# Designing a minibinder against an arginine-rich strand

An arginine sits midway along the last strand of the target, a DUF5615 domain-containing protein from Chloroflexota, with more arginines on either side. The starting design, a 65-residue minibinder, paired its first strand with this strand and laid a helix alongside. All structures and binding effects described here came from computational prediction, not laboratory measurement.

Target sequence: MILLDHCVPRRYLRLLHEWGYDATLITEHIPADAPDRDVIALAIKLGAPLLTADLDFANILDYPPSDYGGIVVIRYEIQHEAEIDQTLQSALDDLYRDDLRGALVIVASGRYRVRR

Starting binder sequence: QNYDDLYVNFIGDKIVYVRYRDKRLTLVKVEGEGPVSKEEVLKLVQDFIKEFAHIFGPEPVSPIQ

Computed backbone of the complex, before any changes:
């Protein structure tokens, strides 16, 4: 199950399901204005990867990757939406296929970076 | 700190995987057919590093092995 943060376009919920991933909105579990620490705590509790568009989650000093089921940060840009979608799908396939638990993934248009 | 980073780049119809470990870049995998320019891939990896240097800090980059 993938947790979608509130800053991610809601269309990604449909896309994730179309790609064969189980996904849910984080706002169905905690309030929309919950602080980032509560978002992270829920992801840890569920052992679930977090999908977010907030680059603050990419700071490994504040959010050590080893503490999570995975963190995927997308640098969303409407002008490159189709390529970002394709890149995200490829990155998620790697996250689940290659046992990337505890990984930090940064997805941009046509490229992604995985840090463990 | 011993980071194990994987950089994945879509180049035409190819997907090129480069690992950064122990201050070395290694070409790990290429999906697709045809030649791959290591110079082109190195530039794309360096551009990615520059884009996110404010988060990760600058990293030394060596030629791809």
């Amino acid at each position: 199950m993938i947790l979608l943060d509130h800053c991610v376009p809601r269309r990604y919920l449909r896309l994730l399901h179309e790609w064969g991933y189980d996904a849910t909105l984080i706002t169905e579990h905690i309030p929309a204005d919950a602080p980032d620490r509560d978002v992270i705590a829920l992801a840890i509790k569920l052992g679930a990867p977090l999908l977010t568009a907030d680059l603050d989650f990419a700071n490994i000093l504040d959010y050590p990757p080893s503490d999570y089921g995975g963190i995927v940060v997308i640098r969303y840009e409407i002008q490159h939406e189709a390529e970002i979608d394709q890149t995200l799908q490829s990155a998620l396939d790697d996250l689940y296929r290659d046992d990337l638990r505890g990984a930090l993934v940064i997805v941009a248009s046509g490229r992604y970076r995985v840090r463990r | 700190q011993n980071y194990d980073d994987l950089y994945v780049n879509f180049i035409g119809d190819k997907i090129v995987y480069v690992r950064y470990r122990d201050k070395r870049l290694t070409l790990v995998k290429v999906e697709g057919e045809g030649p791959v320019s290591k110079e082109e891939v190195l530039k794309l990896v360096q551009d990615f590093i520059k884009e996110f240097a404010h988060i990760f800090g600058p990293e030394p980059v060596s030629p791809i092995q």

Each variant was built on the best design so far, called the working design, and compared with it. Substitutions always refer to the binder.

## 1. F10T and E51Q

Binder F10, on the first strand, packed against target Q86, T87, S90 and G110 and made a backbone hydrogen bond to G110. E51, on the binder's helix, formed salt bridges with target R75 and R111.

In the prediction, the pair appeared to impair binding severely and was discarded. No reliable pose emerged. Removing a negative charge beside the arginines may have mattered, but its effect could not be separated from that of F10T.

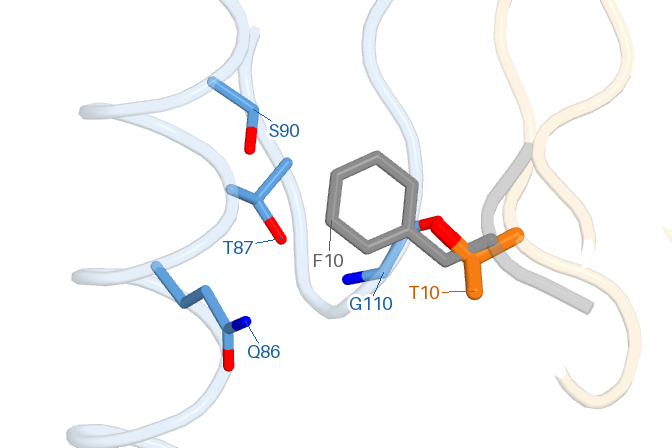
The F10T site with target Q86, T87, S90 and G110, showing the old side chain in gray, the new in orange and target residues in blue. Dashes in these pictures mark polar contacts in a single prediction; the text goes by what most predictions agree on, which may be fewer bonds.

## 2. F10Q and I49N

Binder F10 again began against target Q86, T87, S90 and G110, while I49, on the binder's helix, had no lasting target contact.

This variant was predicted to leave the binder better able to bind, and it became the working design. Q10 kept the backbone bond and packing at target G110, while N49 hydrogen-bonded to target R113. That new bond may have helped, though neither substitution was tested alone. The phenylalanine's wider packing was evidently dispensable here.

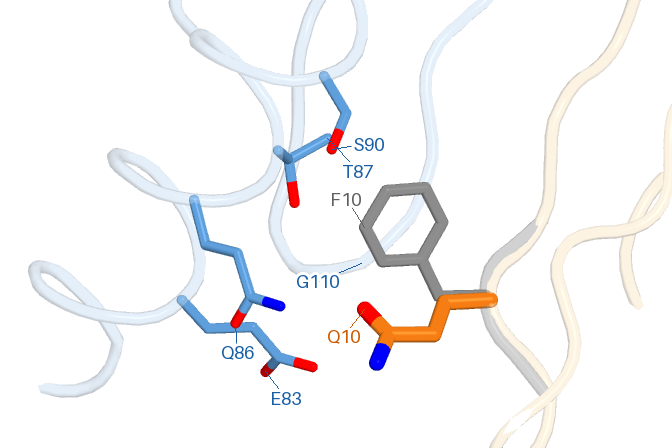
F10Q beside target E83, Q86, T87, S90 and G110.

## 3. F56D and E59Y

Binder F56, on the helix, packed against target I106, R113 and R115. Loop residue E59 formed salt bridges with the same arginines.

The substitutions rendered the binder far less potent in the model and were dropped. D56 took over the salt bridges, Y59 found no steady partner, and the pose shifted. Binder Y7 moved from target R113 to R111, and binder Y17 lost its hydrogen bond to target D94. Relocating the charge apparently could not make up for the lost packing and altered pose.

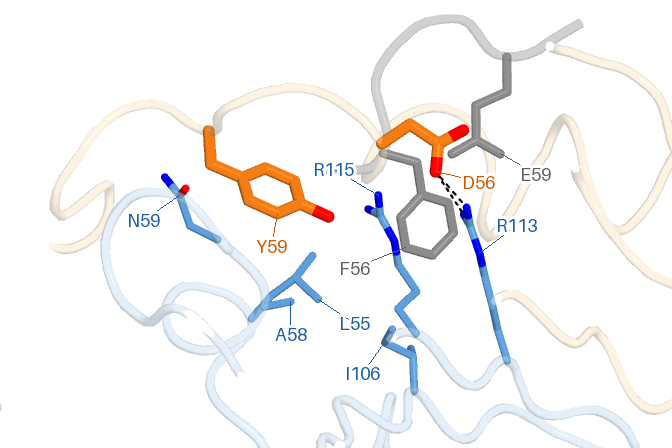
F56D and E59Y with target A58, I106, R113 and R115 among the surrounding residues.

## 4. Y7Q and Q10L

On the binder's first strand, Y7 packed against target R113 and hydrogen-bonded to it, while Q10 met target G110.

With these substitutions, predicted binding went down sharply, so neither was kept. The model could not place the binder with confidence. An aromatic ring offers a broad surface for an arginine to rest on, and losing it was one possible cause.

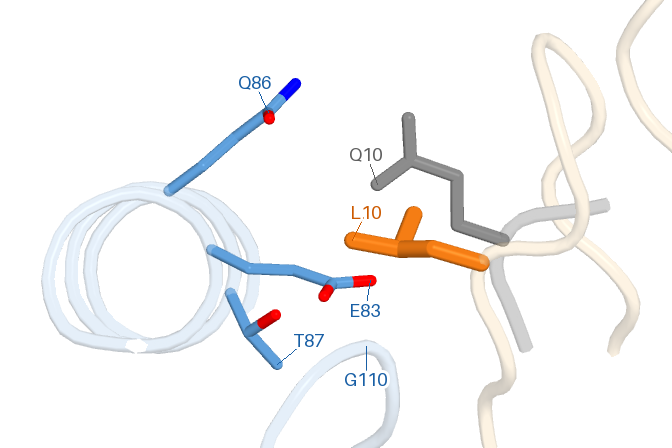
The Q10L site near target E83, Q86, T87 and G110.

## 5. L6E and Y17F

Binder L6 made a backbone hydrogen bond to target V114. Y17, on the binder's second strand, hydrogen-bonded to target D94.

The pair appeared to weaken computed binding greatly and was set aside. E6 preserved the backbone bond, but F17, lacking a hydroxyl, lost contact with target D94. That loss could have hurt, as could placing a charge beside the hydrophobic target V114.

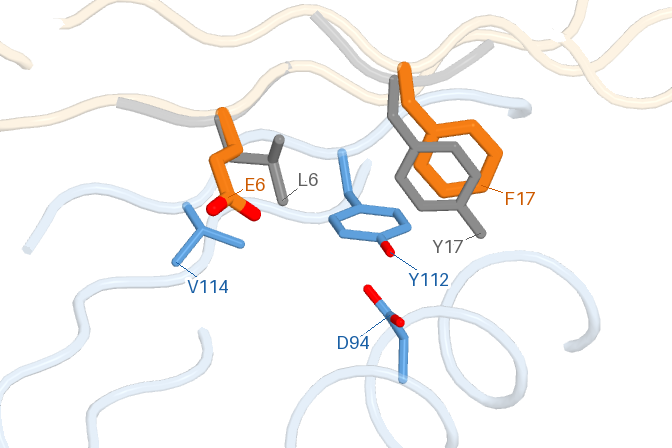
L6E and Y17F with target D94, Y112 and V114.

## 6. D5W and F52Q

Binder D5, on the first strand, lay against target R113 and R115 and formed salt bridges with both. F52, on the helix, packed against target R75 and I106.

The variant was predicted to be much less able to bind and was rejected. It gave no dependable pose. Charge pairing and hydrophobic packing had been removed together, so either loss could have been responsible.

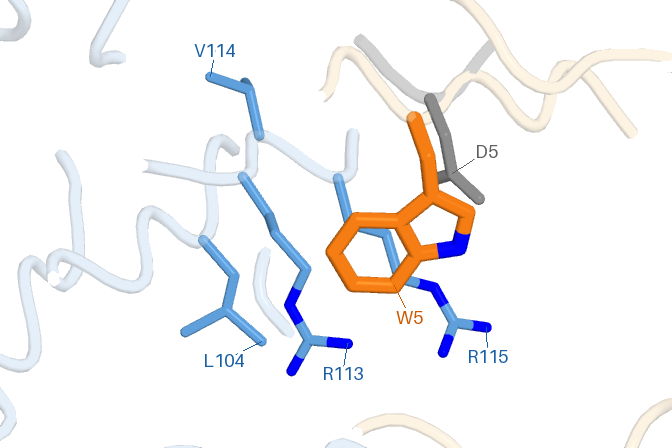
The D5W site with target L104, R113, V114 and R115.

## 7. Q10E and Y17L

Binder Q10 touched target G110 and bonded to its backbone, while binder Y17 hydrogen-bonded to target D94.

These changes rendered the modelled binder far less potent and were not retained. Its position on the target was uncertain. Leucine, like phenylalanine in variant 5, could not supply the hydroxyl bond, which suggested a role for Y17 without clearing Q10E.

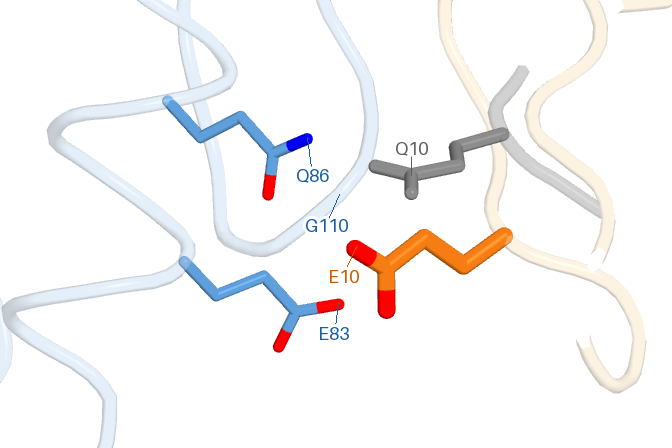
The Q10E site near target E83, Q86 and G110.

## 8. Y20Q and H54D

Neither Y20, on the binder's second strand, nor H54, on its helix, touched the target consistently.

When both were replaced, predicted binding went up, and this became the working design. Neither new residue made a steady contact. Elsewhere, binder N9 gained packing on target R111 and binder F56 on target A58, while binder Y7 and N49 lost their hydrogen bonds to target R113. The contacts gave no clear explanation, although an aspartate near target R75 may have been electrostatically favorable.

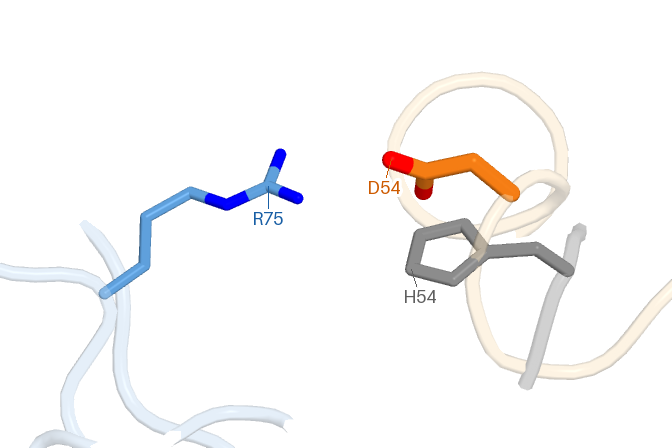
H54D with target R75.

## 9. L27I and S62A

Binder L27, on the third strand, and S62, in a loop, both lacked persistent target contacts.

The substitutions appeared to improve predicted binding and joined the working design. Neither I27 nor A62 engaged the target, and binder E51 lost its salt bridge to target R75. The contacts did not explain the gain, which may have arisen within the binder's own fold.

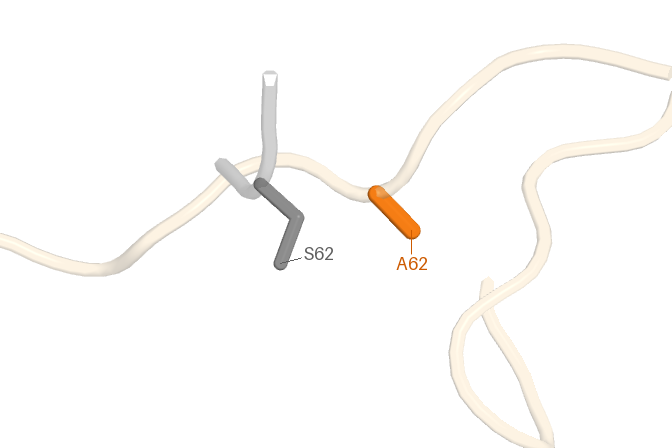
S62A, with the earlier binder overlaid on the new pose and no target residue near enough to draw.

## 10. L6E and V18I

Binder L6 was backbone-bonded to target V114, whereas V18, on the second strand, made no regular target contact.

The variant was expected to leave the binder far less able to bind and was discarded. E6 retained the backbone bond, I18 stayed clear of the target, and some helix contacts rearranged. L6E had now accompanied large predicted losses with different partners, suggesting that glutamate suited this position poorly even with strand pairing intact.

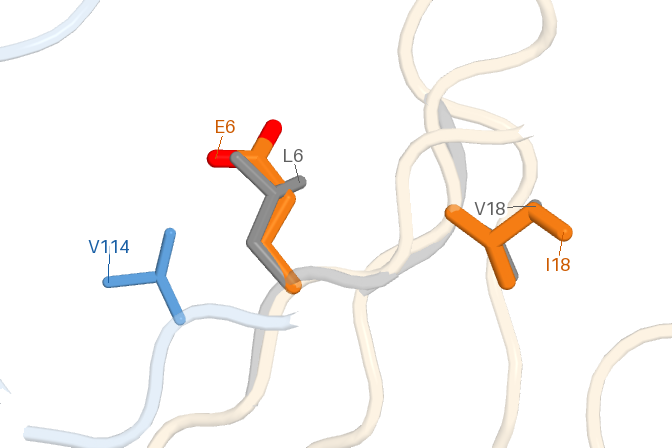
L6E and V18I with target V114.

## 11. V8P and F56Y

Binder V8 packed against target Y112 and shared a backbone hydrogen bond with it. Binder F56 rested on target A58 and I106.

The pair rendered the binder much less potent in the prediction and was dropped. No trustworthy pose was found. Proline lacks a backbone NH and distorts strands, making it a likely cause, though the hydroxyl of Y56 may also have contributed.

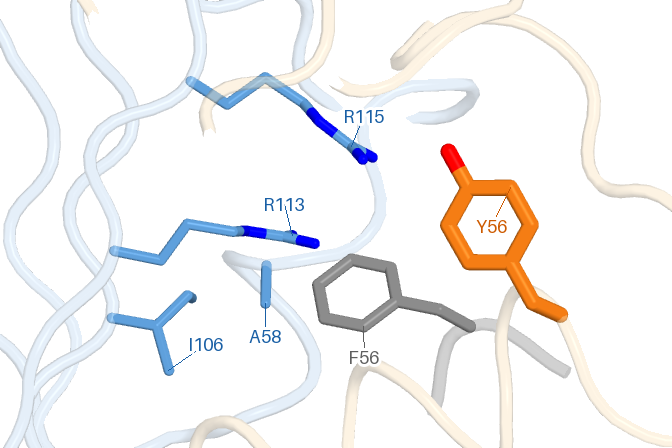
F56Y with target A58, I106, R113 and R115, the variant overlaid on the earlier design's pose.

## 12. D4Y and Q10H

At opposite ends of the paired strand, binder D4 and Q10 made backbone hydrogen bonds to target R116 and G110, respectively.

With both substituted, computed binding fell steeply, and the working design stood. Both backbone bonds survived and both new residues packed against their partners, but binder Y3 lost its hold on target I60 and R115. That loss, or removing a negative charge near the arginines, may have outweighed the added contacts.

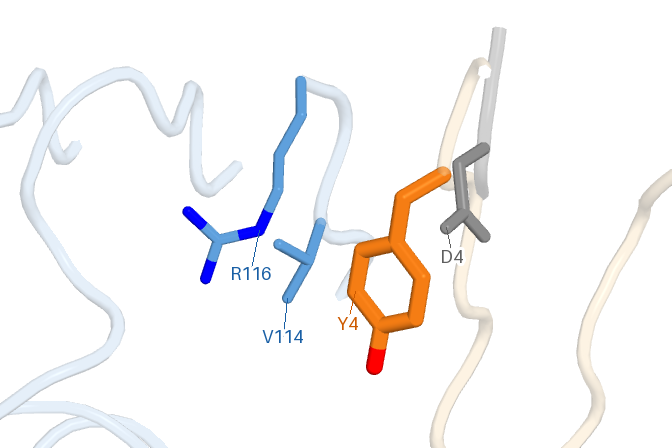
D4Y with target V114 and R116.

## 13. Y3R and D4T

Binder Y3, in the loop before the first strand, packed against target I60 and R115. Binder D4 was backbone-bonded to target R116.

The pair appeared to impair modelled binding severely and was rejected. R3 still touched target I60 but no longer R115, and T4 kept the backbone bond. Both substitutions made the binder more positive, which probably suited this arginine-rich surface badly.

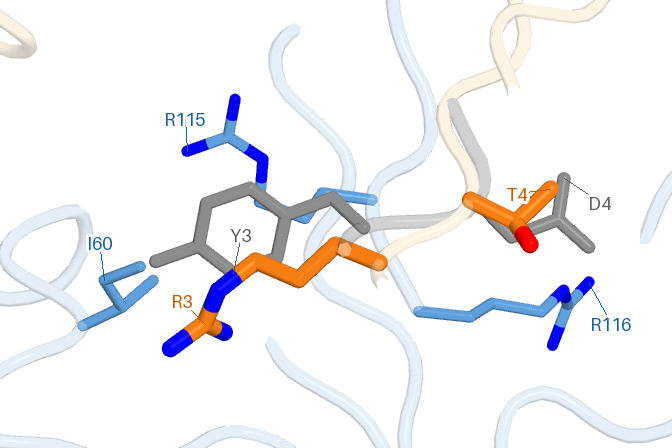
Y3R and D4T with target I60, R115 and R116.

## 14. V8A and E51R

Binder V8 packed on and backbone-bonded to target Y112. Binder E51 formed a salt bridge with target R111 and a backbone-mediated hydrogen bond with R75, though it lay near the like-charged target E77.

This variant was predicted to be far less able to bind and was not kept. A8 preserved the contacts with target Y112. R51, however, brought positive charge close to target R75 and R111, and a salt bridge that binder D54 had by now formed with R75 disappeared. Repulsion was the likelier explanation, although V8A was not tested separately.

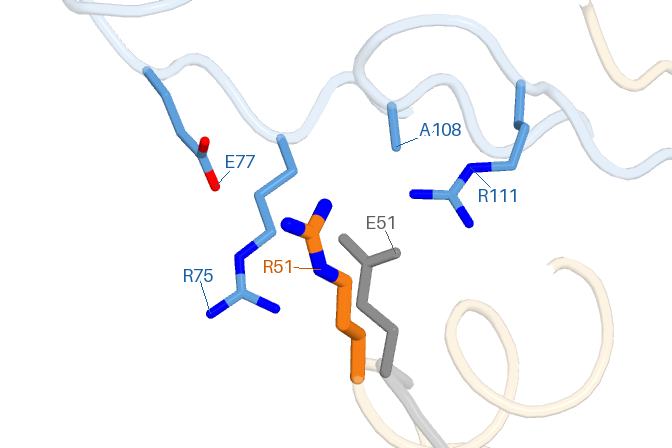
E51R among target R75, E77, A108 and R111.

## 15. D5L and L6A

Binder D5 packed against target R113 and R115, forming a salt bridge with the latter. Binder L6 was backbone-bonded to target V114.

The changes rendered the binder far less potent in the model and were discarded. L5 kept the packing without the salt bridge, and A6 kept the backbone bond. As in variant 6, losing the charge of D5 was a plausible cause, but alanine may also have supported the strand less well than leucine.

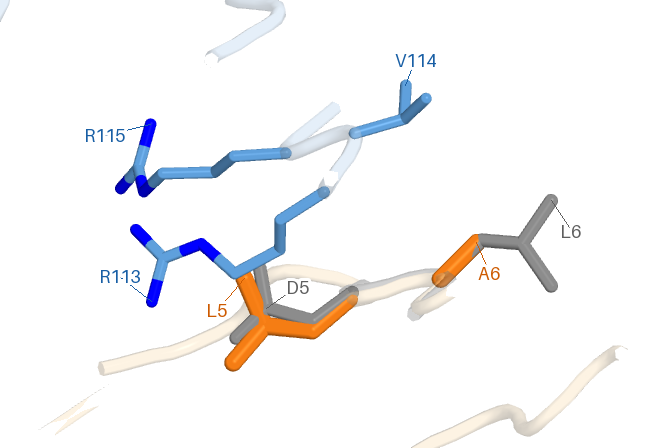
D5L and L6A with target R113, V114 and R115.

## 16. F48Y and F56Y

On the binder's helix, F48 packed against target I106, R111 and R113, and F56 against target A58 and I106.

With a hydroxyl added to each ring, predicted binding dropped sharply, and neither substitution was adopted. Y48 hydrogen-bonded to the backbone of target I106 and R113, but Y56 lost steady contact and binder F52 left target A108. The new bonds apparently did not compensate for disturbed hydrophobic packing.

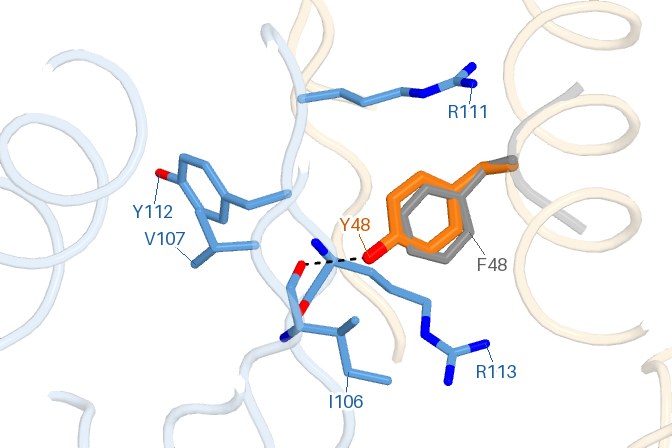
F48Y with target I106, V107, R111, Y112 and R113.

## What this target wants from a binder

The best design was variant 9, carrying F10Q, Y20Q, L27I, I49N, H54D and S62A. It was predicted to bind far better than the starting design, with a confidently modelled interface.

Final binder sequence: QNYDDLYVNQIGDKIVYVRQRDKRLTIVKVEGEGPVSKEEVLKLVQDFNKEFADIFGPEPVAPIQ

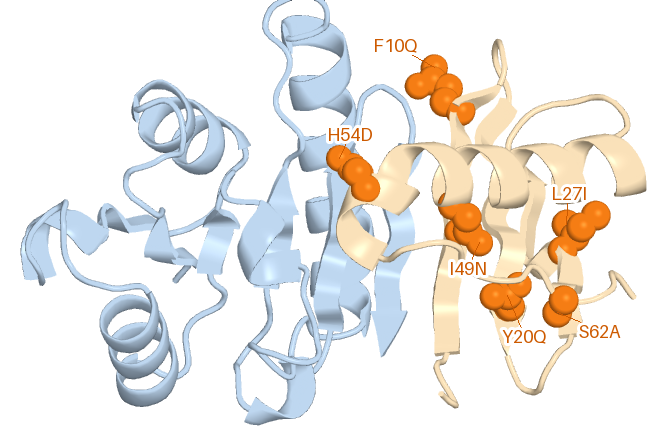
The final complex, with the target in pale blue, the binder in pale orange and side chains that differ from the start as orange spheres.

Because substitutions came in pairs, preferences at single positions remained inferences. The predictions favored an unbroken strand, with binder positions 4, 6, 8 and 10 backbone-bonded to target R116, V114, Y112 and G110. Side chains seemed to matter there too, with aspartate, leucine, valine and glutamine, respectively, in the best design.

Around that strand, the predictions favored acids facing the arginines: binder D5 and E59 toward target R113 and R115, binder E51 toward target R111, and binder D54 toward target R75. They also favored binder phenylalanines 48, 52 and 56 over target I106, binder Y3 and Y7 against target R115 and R113, and a hydroxyl on binder Y17 for target D94.

They disfavored proline in the paired strand, glutamate at binder position 6, polar replacements for those phenylalanines, and removing acids or adding positive charge near the target's arginines.